# Nanobody contacts on a protein-L-isoaspartate O-methyltransferase

A cysteine on a β-strand marked the site, with leucine and isoleucine side chains nearby and charged residues around them. The target was protein-L-isoaspartate O-methyltransferase from Alphaproteobacteria, and the binder was a nanobody. All structures and changes in binding described here were computed, and none was measured.

Target sequence: MALDKAQSAPIPPNNHRAAPISDQDEERLKKLKMIMGLRKHGISTPQILKTMELIPREKFLAPSFAARAYEDRALPIECGQTVSQPYIVAYMSEQLELNDRLKVLEIGTGSGYQASILSKLSRRVYTMERYHTLHRMAEARFQALYLHNITAMTGDGLLGWPHQAPFDRIIVTAAAERIPRILIEQLKNDGIMILPLGPIGGDQRLLKVKKTSSGIKCKELCPVRFAHLVPGIAKQK

Starting nanobody: DVQLQASGGGSVQAGGSLRLSCVASQNNIGDYLLGWYRQVPGSQRERVALIILEFTDYAGSVEGRFTISRDNAKNSIYLQMNNLKPEDSAVYYCRALGSQVYWGQGTQVTVSS

Computed backbone of the complex, before any changes:
């Protein structure tokens, strides 16, 4: 049986399907989904949520990972390192209790993503990276994003940054196996340090350390998994 | 490898006191975050007290009643528990967190009203 009409006009596109979304609009939708997820998981500080929306996370990743930039997962970067999942970045930033008068030290620049978030939430960021390659790539990103309040250096993170000490806030984005006394000494009174503590590849806990005039208070926050804090400067890469 | 041995639990009437001890088999945990945790069956372990170097921190529910301390010469940490309440009844675990994680075997504390 042949149909008595030529094949009818092509079925029009489904009217409830939007026209193809531009790359720009697609990225905005992914960012929105990330922000909604952060709120759902308890991130409530408006300035942090705004900063997470503002800073283009995809610019801190290899092109092959850009499409996954706003998924709540850690993603690989150069030198066998990773950028932390968005929730961990937001949560650690919230726990630091930041304001625009504070001087912040970051140990473990990595891709520069965490430092870029901190730069919008504080007066000045000092960030240290043991891999020269990661340091230079992060600096290029800071320049491209006009983040003028970040100073980066290749160095041994276990030594901190004595010439710029003391700091109002210290954030360590690699797991320590011992309490880092040198970093605590570089923290101001009433300062806060956030660090992962625990075994390489094992059960690590995120700690909040507050320095007071009478001593140190330590609060255990949540389980985490970070790469280990390695002494010295990387000789290759 | 470090072993933590917890002891000193038992039964006591409300308002009473107990002292828990936790002995490390080696002296390589001086830089570790040391603490006591407790667990009621069916619940997650909760932090009771932490000690790092000479400094301490307590859960709000026990502050003013419990005191954590350490004796480096004996490789030991202690929890002095005063004015005990029925809600303090739990298995108490010591923990050392550093380059490794060590847990004690637990010691039962039972507070009767």
């Amino acid at each position: 049986m042949a149909l008595d009409k030529a094949q009818s006009a092509p079925i029009p596109p489904n009217n409830h399907r939007a026209a193809p979304i531009s790359d720009q609009d697609e990225e905005r939708l992914k960012k929105l989904k990330m922000i909604m997820g952060l709120r759902k998981h308890g991130i409530s500080t408006p300035q942090i949520l705004k900063t997470m929306e503002l800073i283009p996370r995809e610019k801190f990743l290899a092109p092959s990972f850009a499409a996954r930039a706003y998924e709540d997962r850690a993603l690989p970067i150069e030198c066998g390192q990773t950028v932390s999942q968005p929730y961990i970045v937001a949560y650690m930033s919230e726990q630091l209790e930041l304001n625009d008068r504070l001087k912040v030290l970051e140990i473990g620049t990595g891709s520069g993503y965490q430092a870029s978030i901190l730069s919008k939430l504080s007066r000045r960021v000092y960030t240290m990276e043991r891999y020269h390659t990661l340091h230079r790539m992060a600096e290029a990103r800071f320049q491209a994003l006009y983040l003028h309040n970040i100073t980066a250096m290749t160095g041994d993170g276990l030594l901190g940054w004595p010439h710029q000490a003391p700091f109002d806030r210290i954030i360590v984005t690699a797991a320590a196996e011992r309490i880092p006394r040198i970093l605590i000494e570089q923290l101001k009174n009433d300062g806060i340090m956030i660090l992962p503590l625990g075994p390489i590849g094992g059960d690590q806990r995120l700690l909040k350390v507050k320095k007071t005039s009478s001593g140190i208070k330590c609060k255990e926050l949540c389980p985490v998994r970070f790469a280990h804090l390695v002494p010295g400067i990387a000789k290759q890469k | 490898d470090v072993q933590l041995q917890a002891s000193g639990g038992g039964s006591v009437q409300a308002g009473g006191s107990l002292r828990l001890s936790c002995v490390a088999s080696q002296n390589n945990i001086g830089d570790y975050l040391l603490g006591w945790y407790r667990q009621v069956p069916g619940s997650q372990r909760e932090r009771v007290a932490l000690i790092i170097l000479e400094f301490t921190d307590y859960a709000g529910s026990v502050e003013g009643r419990f005191t954590i301390s350490r004796d480096n010469a004996k490789n030991s940490i202690y929890l002095q528990m005063n004015n005990l309440k029925p809600e303090d009844s739990a298995v108490y675990y010591c923990r050392a967190l550093g380059s490794q994680v060590y847990w004690g075997q637990g010691t039962q504390v039972t507070v009767s009203s």

Numbering ran sequentially along each chain rather than by an antibody scheme. Residues numbered 177 and above belong to the target, and all lower numbers to the nanobody.

At the start, the nanobody's CDR1 loop met target Arg178 and Leu207, while CDR2 lay against Ile179, Arg181, Gly215, Ile216 and the cysteine, Cys218. CDR3 reached Glu177, Leu197 to Pro199, and Arg205. Nanobody Tyr37 and Arg95 both engaged target Glu220. Each design was made from and compared with the template, meaning the best sequence up to that point.

## CDR1 and CDR2 at Arg178 and the Cys218 strand

The first design changed Asp31 to Tyr and Ile52 to Val. Asp31 had packed against target Arg178 and formed a salt bridge with it, while Ile52 had rested on Ile179 and Cys218. Predicted affinity fell, and no reliable binding pose emerged. Losing the charge pair or shortening the hydrophobic side chain could each have contributed.

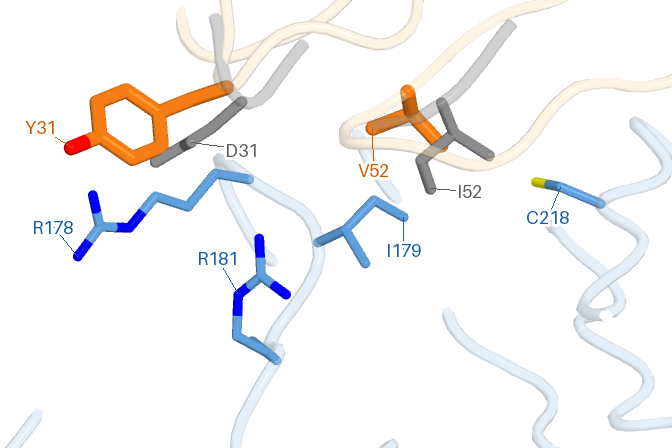
Asp31 to Tyr and Ile52 to Val near target Arg178, Ile179, Arg181 and Cys218, with old side chains in gray, new ones in orange and target residues in blue. In every panel, a dashed line is a polar contact in that particular model; the discussion ignores those that don't recur across predictions.

Next came Phe55 to Tyr with Gly98 to Ala. Phe55 had covered target Gly215 and Ile216, and Gly98 had only grazed Glu177, Gly198 and Pro199. The design was expected to be a weaker binder and could not be placed with confidence. The added hydroxyl may have suited the nonpolar contact poorly, or the alanine may have constrained CDR3.

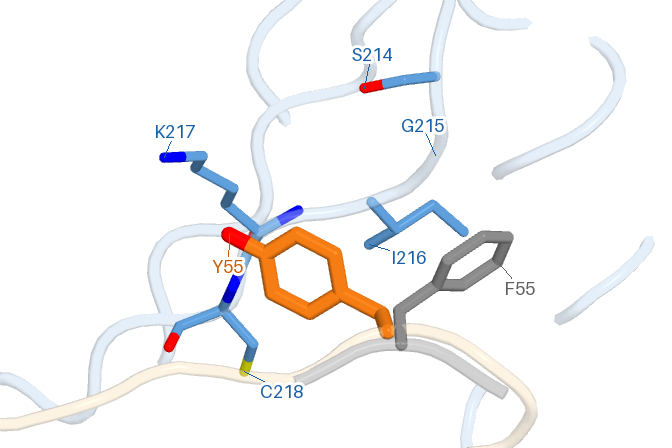
Phe55 to Tyr, laid onto the template's pose, beside target Ser214 to Cys218.

The third design changed only Thr56 to Pro, at a position in marginal contact with target Ile216. The modelled interface improved greatly, and this design became the template. Proline itself made little contact, but Asp31 gained a backbone hydrogen bond with target Ile179, and Ile52 now reached Val209 and Ile216. Asp57 no longer packed on Cys218. Because proline restricts the backbone, it plausibly held CDR2 in a shape that seated its neighbours better.

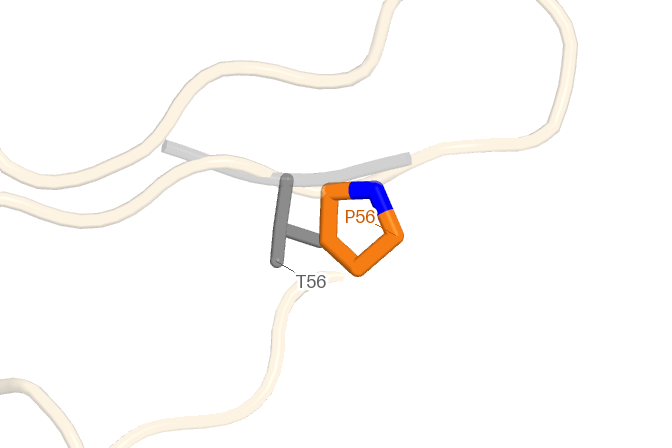
Thr56 to Pro, with no target residue close enough to be drawn.

## The Leu207 patch and its borders

In the Pro56 template, Leu33 lay against target Leu197, Leu207 and Cys218. Changing Leu33 to Val lowered predicted affinity. Valine touched Ile179 and Leu197 but missed Leu207 and Cys218, and Ile52 lost contact with Val209. The shorter side chain apparently could not span the patch.

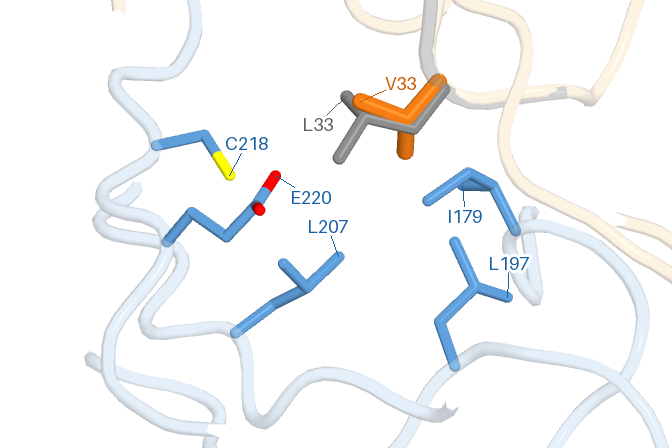
Leu33 to Val among target Ile179, Leu197, Leu207, Cys218 and Glu220.

Leu33 to Ile was then combined with Glu54 to Asn, replacing a residue that had formed a salt bridge with target Arg181. The modelled interface deteriorated sharply. Isoleucine made the same contacts as valine, and Asn54 found no stable partner. Asp57 gained a hydrogen bond to the Cys218 backbone, but the Asp31 backbone bond and the Ile52 contact with Val209 disappeared. Branching close to the backbone seemed a poor fit at position 33, although the lost salt bridge may have shared the blame.

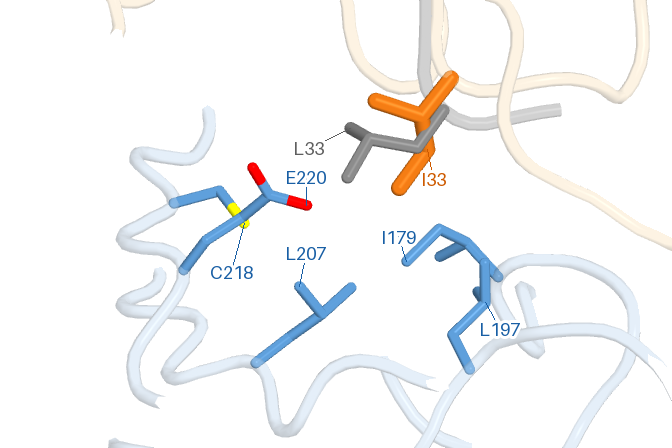
Leu33 to Ile among target Ile179, Leu197, Leu207, Cys218 and Glu220.

The sixth design changed Tyr32 to Asp, where the ring had just brushed target Ile179. A much weaker binder was predicted, with no dependable pose. So slight a contact did not explain the loss. The ring may have supported CDR1, or the new acid may have been unfavorable near target Glu177.

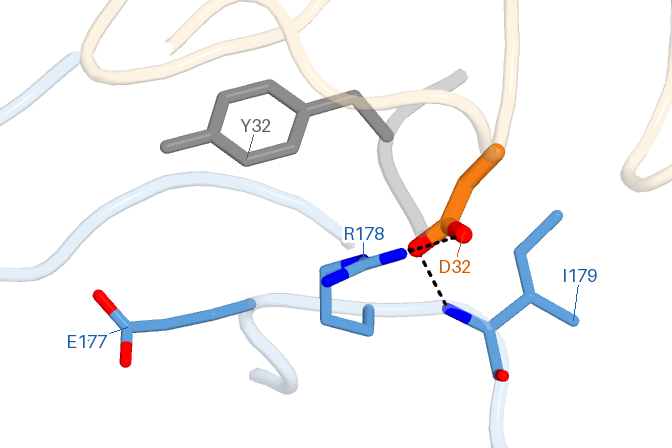
Tyr32 to Asp near target Glu177, Arg178 and Ile179.

## The rim from Glu177 to Pro199

Asn28 to Tyr and Gln100 to Gly were introduced together. Asn28 had made no consistent target contact, and Gln100 had lightly touched Pro199. Predicted affinity rose, and both changes entered the template alongside Pro56.

Tyr28 only skimmed target Arg178, and Gly100 remained marginal at Pro199. Elsewhere, Tyr32 packed on Arg178 and Asp57 bonded to the Cys218 backbone. Leu33 lost Leu197, Ile52 lost Cys218, and Ser99 lost its backbone bond with Glu177. The benefit probably came from a shift in how the loops sat and could not be assigned to either change.

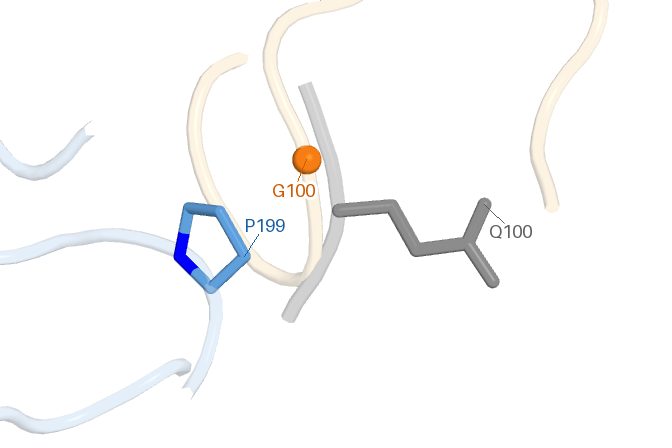
Gln100 to Gly beside target Pro199.

The eighth design paired Tyr32 to Arg with Leu53 to Ile. Tyr32 had rested on target Arg178, and Leu53 on Ile179 and Arg181. Predicted affinity dropped steeply. Ile53 kept the same partners, while Arg32 bonded to the Glu177 backbone but placed its positive charge against Arg178. Leu33 lost a contact with Glu220. Repulsion between the arginines was a plausible cost, and new contacts elsewhere, including a salt bridge from Asp31 to Arg181, did not compensate.

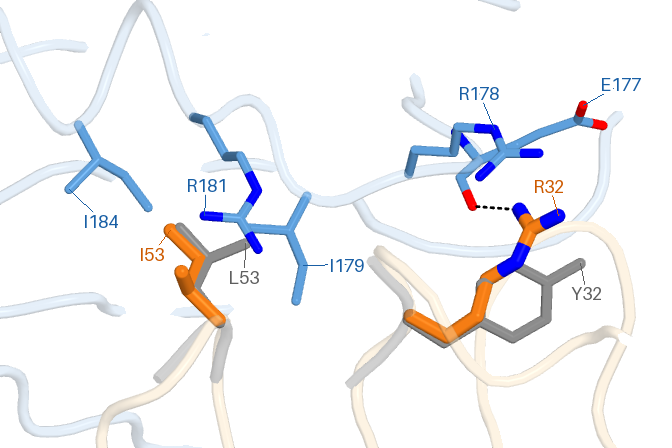
Leu53 to Ile and Tyr32 to Arg near target Glu177, Arg178, Ile179, Arg181 and Ile184.

Tyr28 to Phe and Leu50 to Ile altered residues lying at the fringes of target Arg178 and Cys218, respectively. The modelled interface was essentially unchanged in quality, and the template was retained. Phe28 stayed peripheral, Ile50 packed on Cys218, and Ser99 regained its packing and backbone bond with Glu177. The Tyr28 hydroxyl appeared dispensable, unless the two changes offset each other.

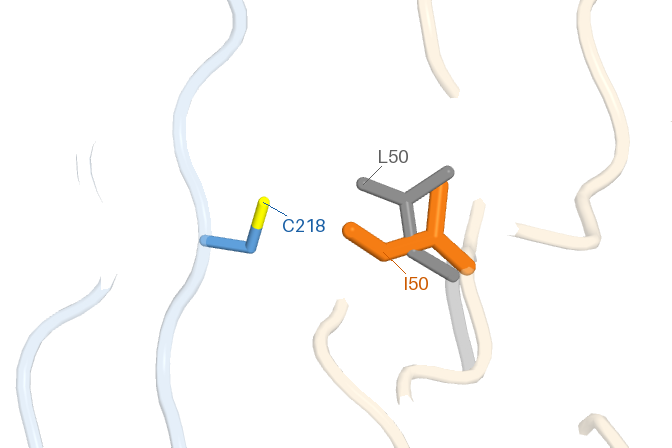
Leu50 to Ile beside target Cys218.

## The CDR1 and CDR2 face from Arg178 to Glu220

The tenth design changed Leu33 to Phe and Phe55 to Ile. Leu33 had contacted target Leu207, Cys218 and Glu220, and Phe55 still covered Gly215 and Ile216. This was expected to be a far weaker binder, and its position on the target was uncertain. A ring may have been too bulky at 33, and isoleucine may have been the wrong shape at 55.

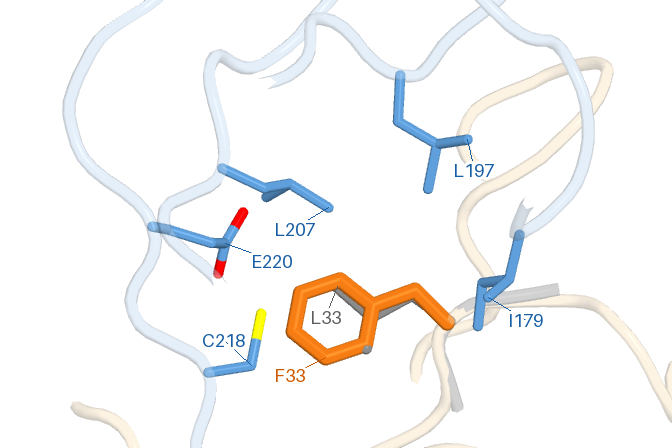
Leu33 to Phe among target Ile179, Leu197, Leu207, Cys218 and Glu220.

Asp31 to Trp was examined alone. The aspartate had supplied packing and a salt bridge at target Arg178, plus the backbone bond with Ile179. Predicted affinity fell heavily, leaving no trustworthy pose. The indole removed the complementary charge and probably crowded the close approach of the two backbones.

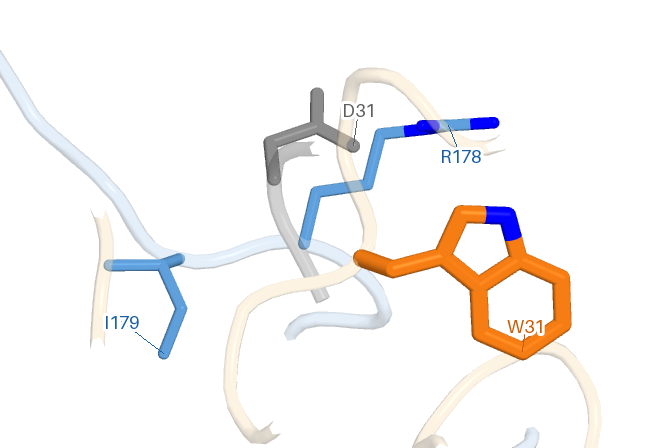
Asp31 to Trp, laid onto the template's pose, beside target Arg178 and Ile179.

Asp31 to Pro came with Leu53 to Phe, changing the partner of target Arg178 and the residue that lay across Ile179 and Arg181. The modelled interface deteriorated. Pro31 kept the packing and backbone bond but could not form the salt bridge, and Phe53 retained the leucine's partners. Tyr32 came away from Arg178, while Ile52 exchanged Val209 and Ile216 for Cys218. A compact residue at 31 seemed compatible with the pose, with the missing charge or the larger ring at 53 likely responsible for the decline.

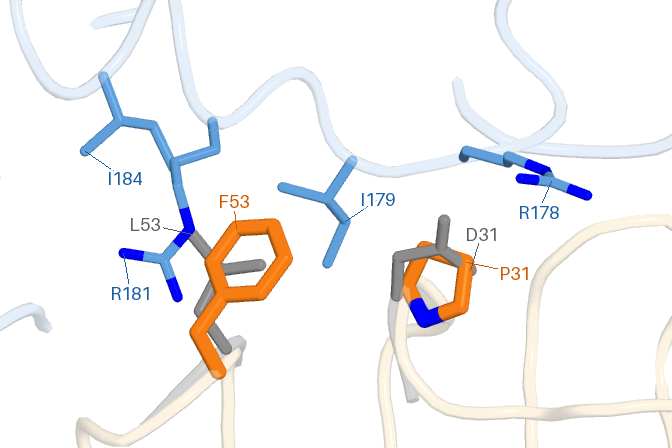
Leu53 to Phe and Asp31 to Pro near target Arg178, Ile179, Arg181 and Ile184.

The thirteenth design combined Asp31 to Leu, at target Arg178 and Ile179, with Phe55 to Val, at Gly215 and Ile216. A large fall in predicted affinity followed, and the complex could not be modelled reliably. Leucine offered the arginine no opposite charge, and valine may have been too short to cover the other contact.

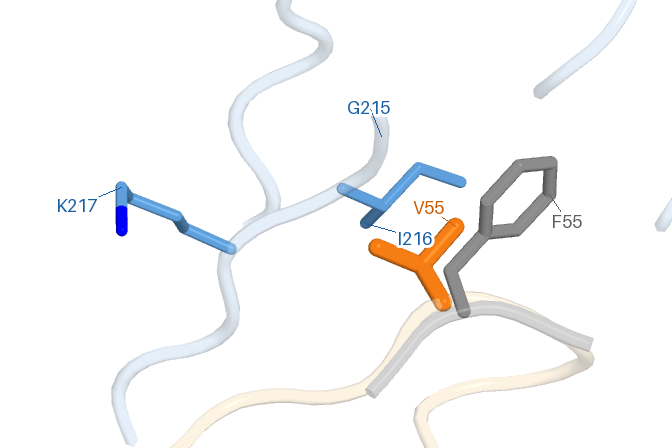
Phe55 to Val, laid onto the template's pose, near target Gly215, Ile216 and Lys217.

Leu53 to Glu was a single change at the residue packed against target Ile179 and Arg181. The modelled interface deteriorated markedly. Glutamate formed a salt bridge with Arg181 but no longer touched Ile179. The Asp31 backbone bond and the Tyr32 contact with Arg178 were also lost, and Leu33 moved from Glu220 to Leu197. Hydrophobic cover of Ile179 appeared to matter more than another charge pair with an arginine that Glu54 could already reach.

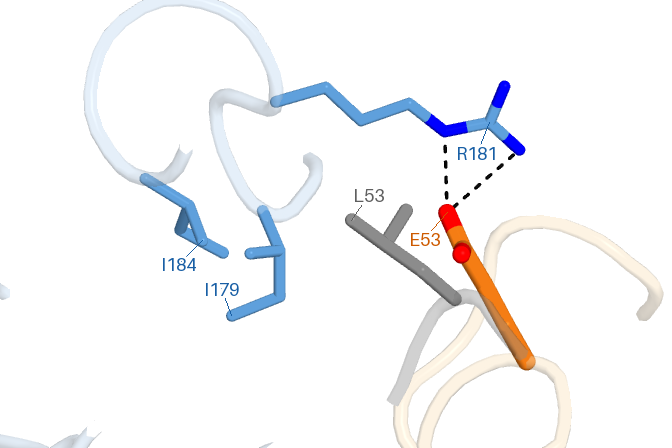
Leu53 to Glu near target Ile179, Arg181 and Ile184.

Phe55 to Leu was paired with Ser99 to Ala. Phe55 had lain on target Gly215 and Ile216, whereas Ser99 had only faint contact with Glu177 and Pro199. The design was expected to be a stronger binder and became the template.

Leu55 preserved both contacts, and Ala99 packed on Glu177 and formed a backbone hydrogen bond with it. Leu50 and Ile52 closed onto Cys218, whose backbone also bonded to framework Arg47. Leucine may have let CDR2 settle closer while keeping a reach and shape that valine and isoleucine lacked, although the alanine could equally have driven the gain.

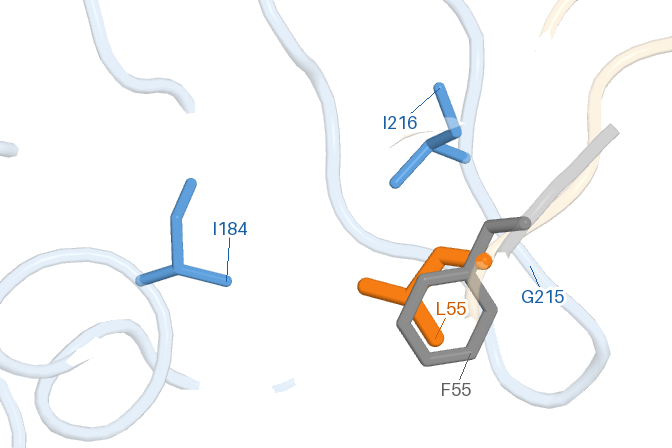
Phe55 to Leu near target Ile184, Gly215 and Ile216.

The sixteenth design changed Tyr28 to Leu and Asp31 to Tyr. In this template the Tyr28 backbone bonded to target Arg178, and Asp31 retained its salt bridge and backbone bond. Predicted affinity fell sharply, with no credible pose. The result matched the other bulky replacements of Asp31, though a contribution from Leu28 could not be excluded.

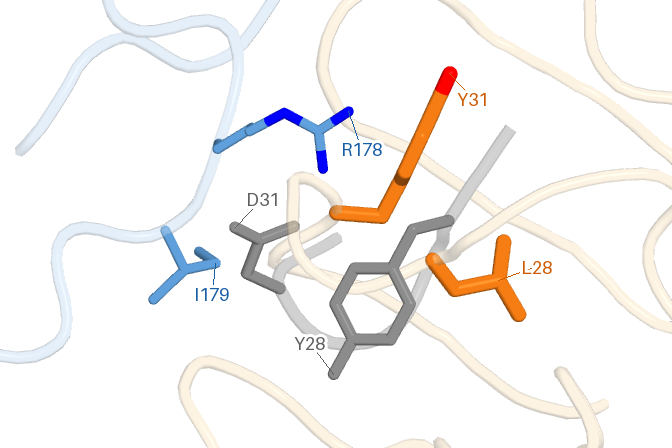
Asp31 to Tyr and Tyr28 to Leu, laid onto the template's pose, beside target Arg178 and Ile179.

## The assembled interface

The fifteenth design was the best overall, carrying Asn28 to Tyr, Phe55 to Leu, Thr56 to Pro, Ser99 to Ala and Gln100 to Gly. Its interface was modelled with confidence, and it was predicted to bind far more strongly than the starting nanobody.

Final nanobody: DVQLQASGGGSVQAGGSLRLSCVASQNYIGDYLLGWYRQVPGSQRERVALIILELPDYAGSVEGRFTISRDNAKNSIYLQMNNLKPEDSAVYYCRALGAGVYWGQGTQVTVSS

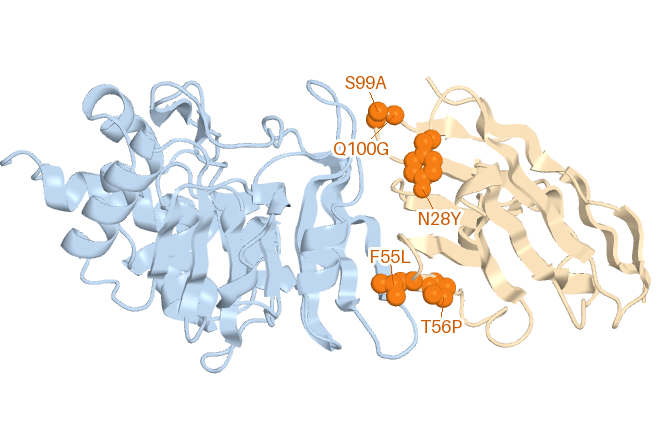
The whole final complex, with the target in pale blue, the nanobody in pale orange and side chains that differ from the start as orange spheres.

## What the target favored

The predictions favored an aliphatic centre, with nanobody Leu33 on target Leu207 and Cys218, Ile52 among Ile179, Val209, Ile216 and Cys218, Leu53 across Ile179, Arg181 and Ile184, and Leu55 on Gly215 and Ile216. Proline at 56 gave the clearest single gain, and in the final model its backbone bonded to Ile216.

Around that centre, they favored a small acid at 31 and an aromatic ring at 32, both facing target Arg178. The final model also paired Glu54 with Arg181, Asp57 with Lys217, and Tyr37 and Arg95 with Glu220, and packed Leu97 on Leu197 and Arg205, though none of these was tested alone. An aromatic residue at 28 and small residues at 99 and 100 accompanied improvements.

The predictions argued against bulky neutral residues at 31, either charge at 32, β-branched or aromatic residues at 33, and an acid at 53. Tyrosine, isoleucine and valine at 55 also appeared unfavorable, but only in designs that carried a second change.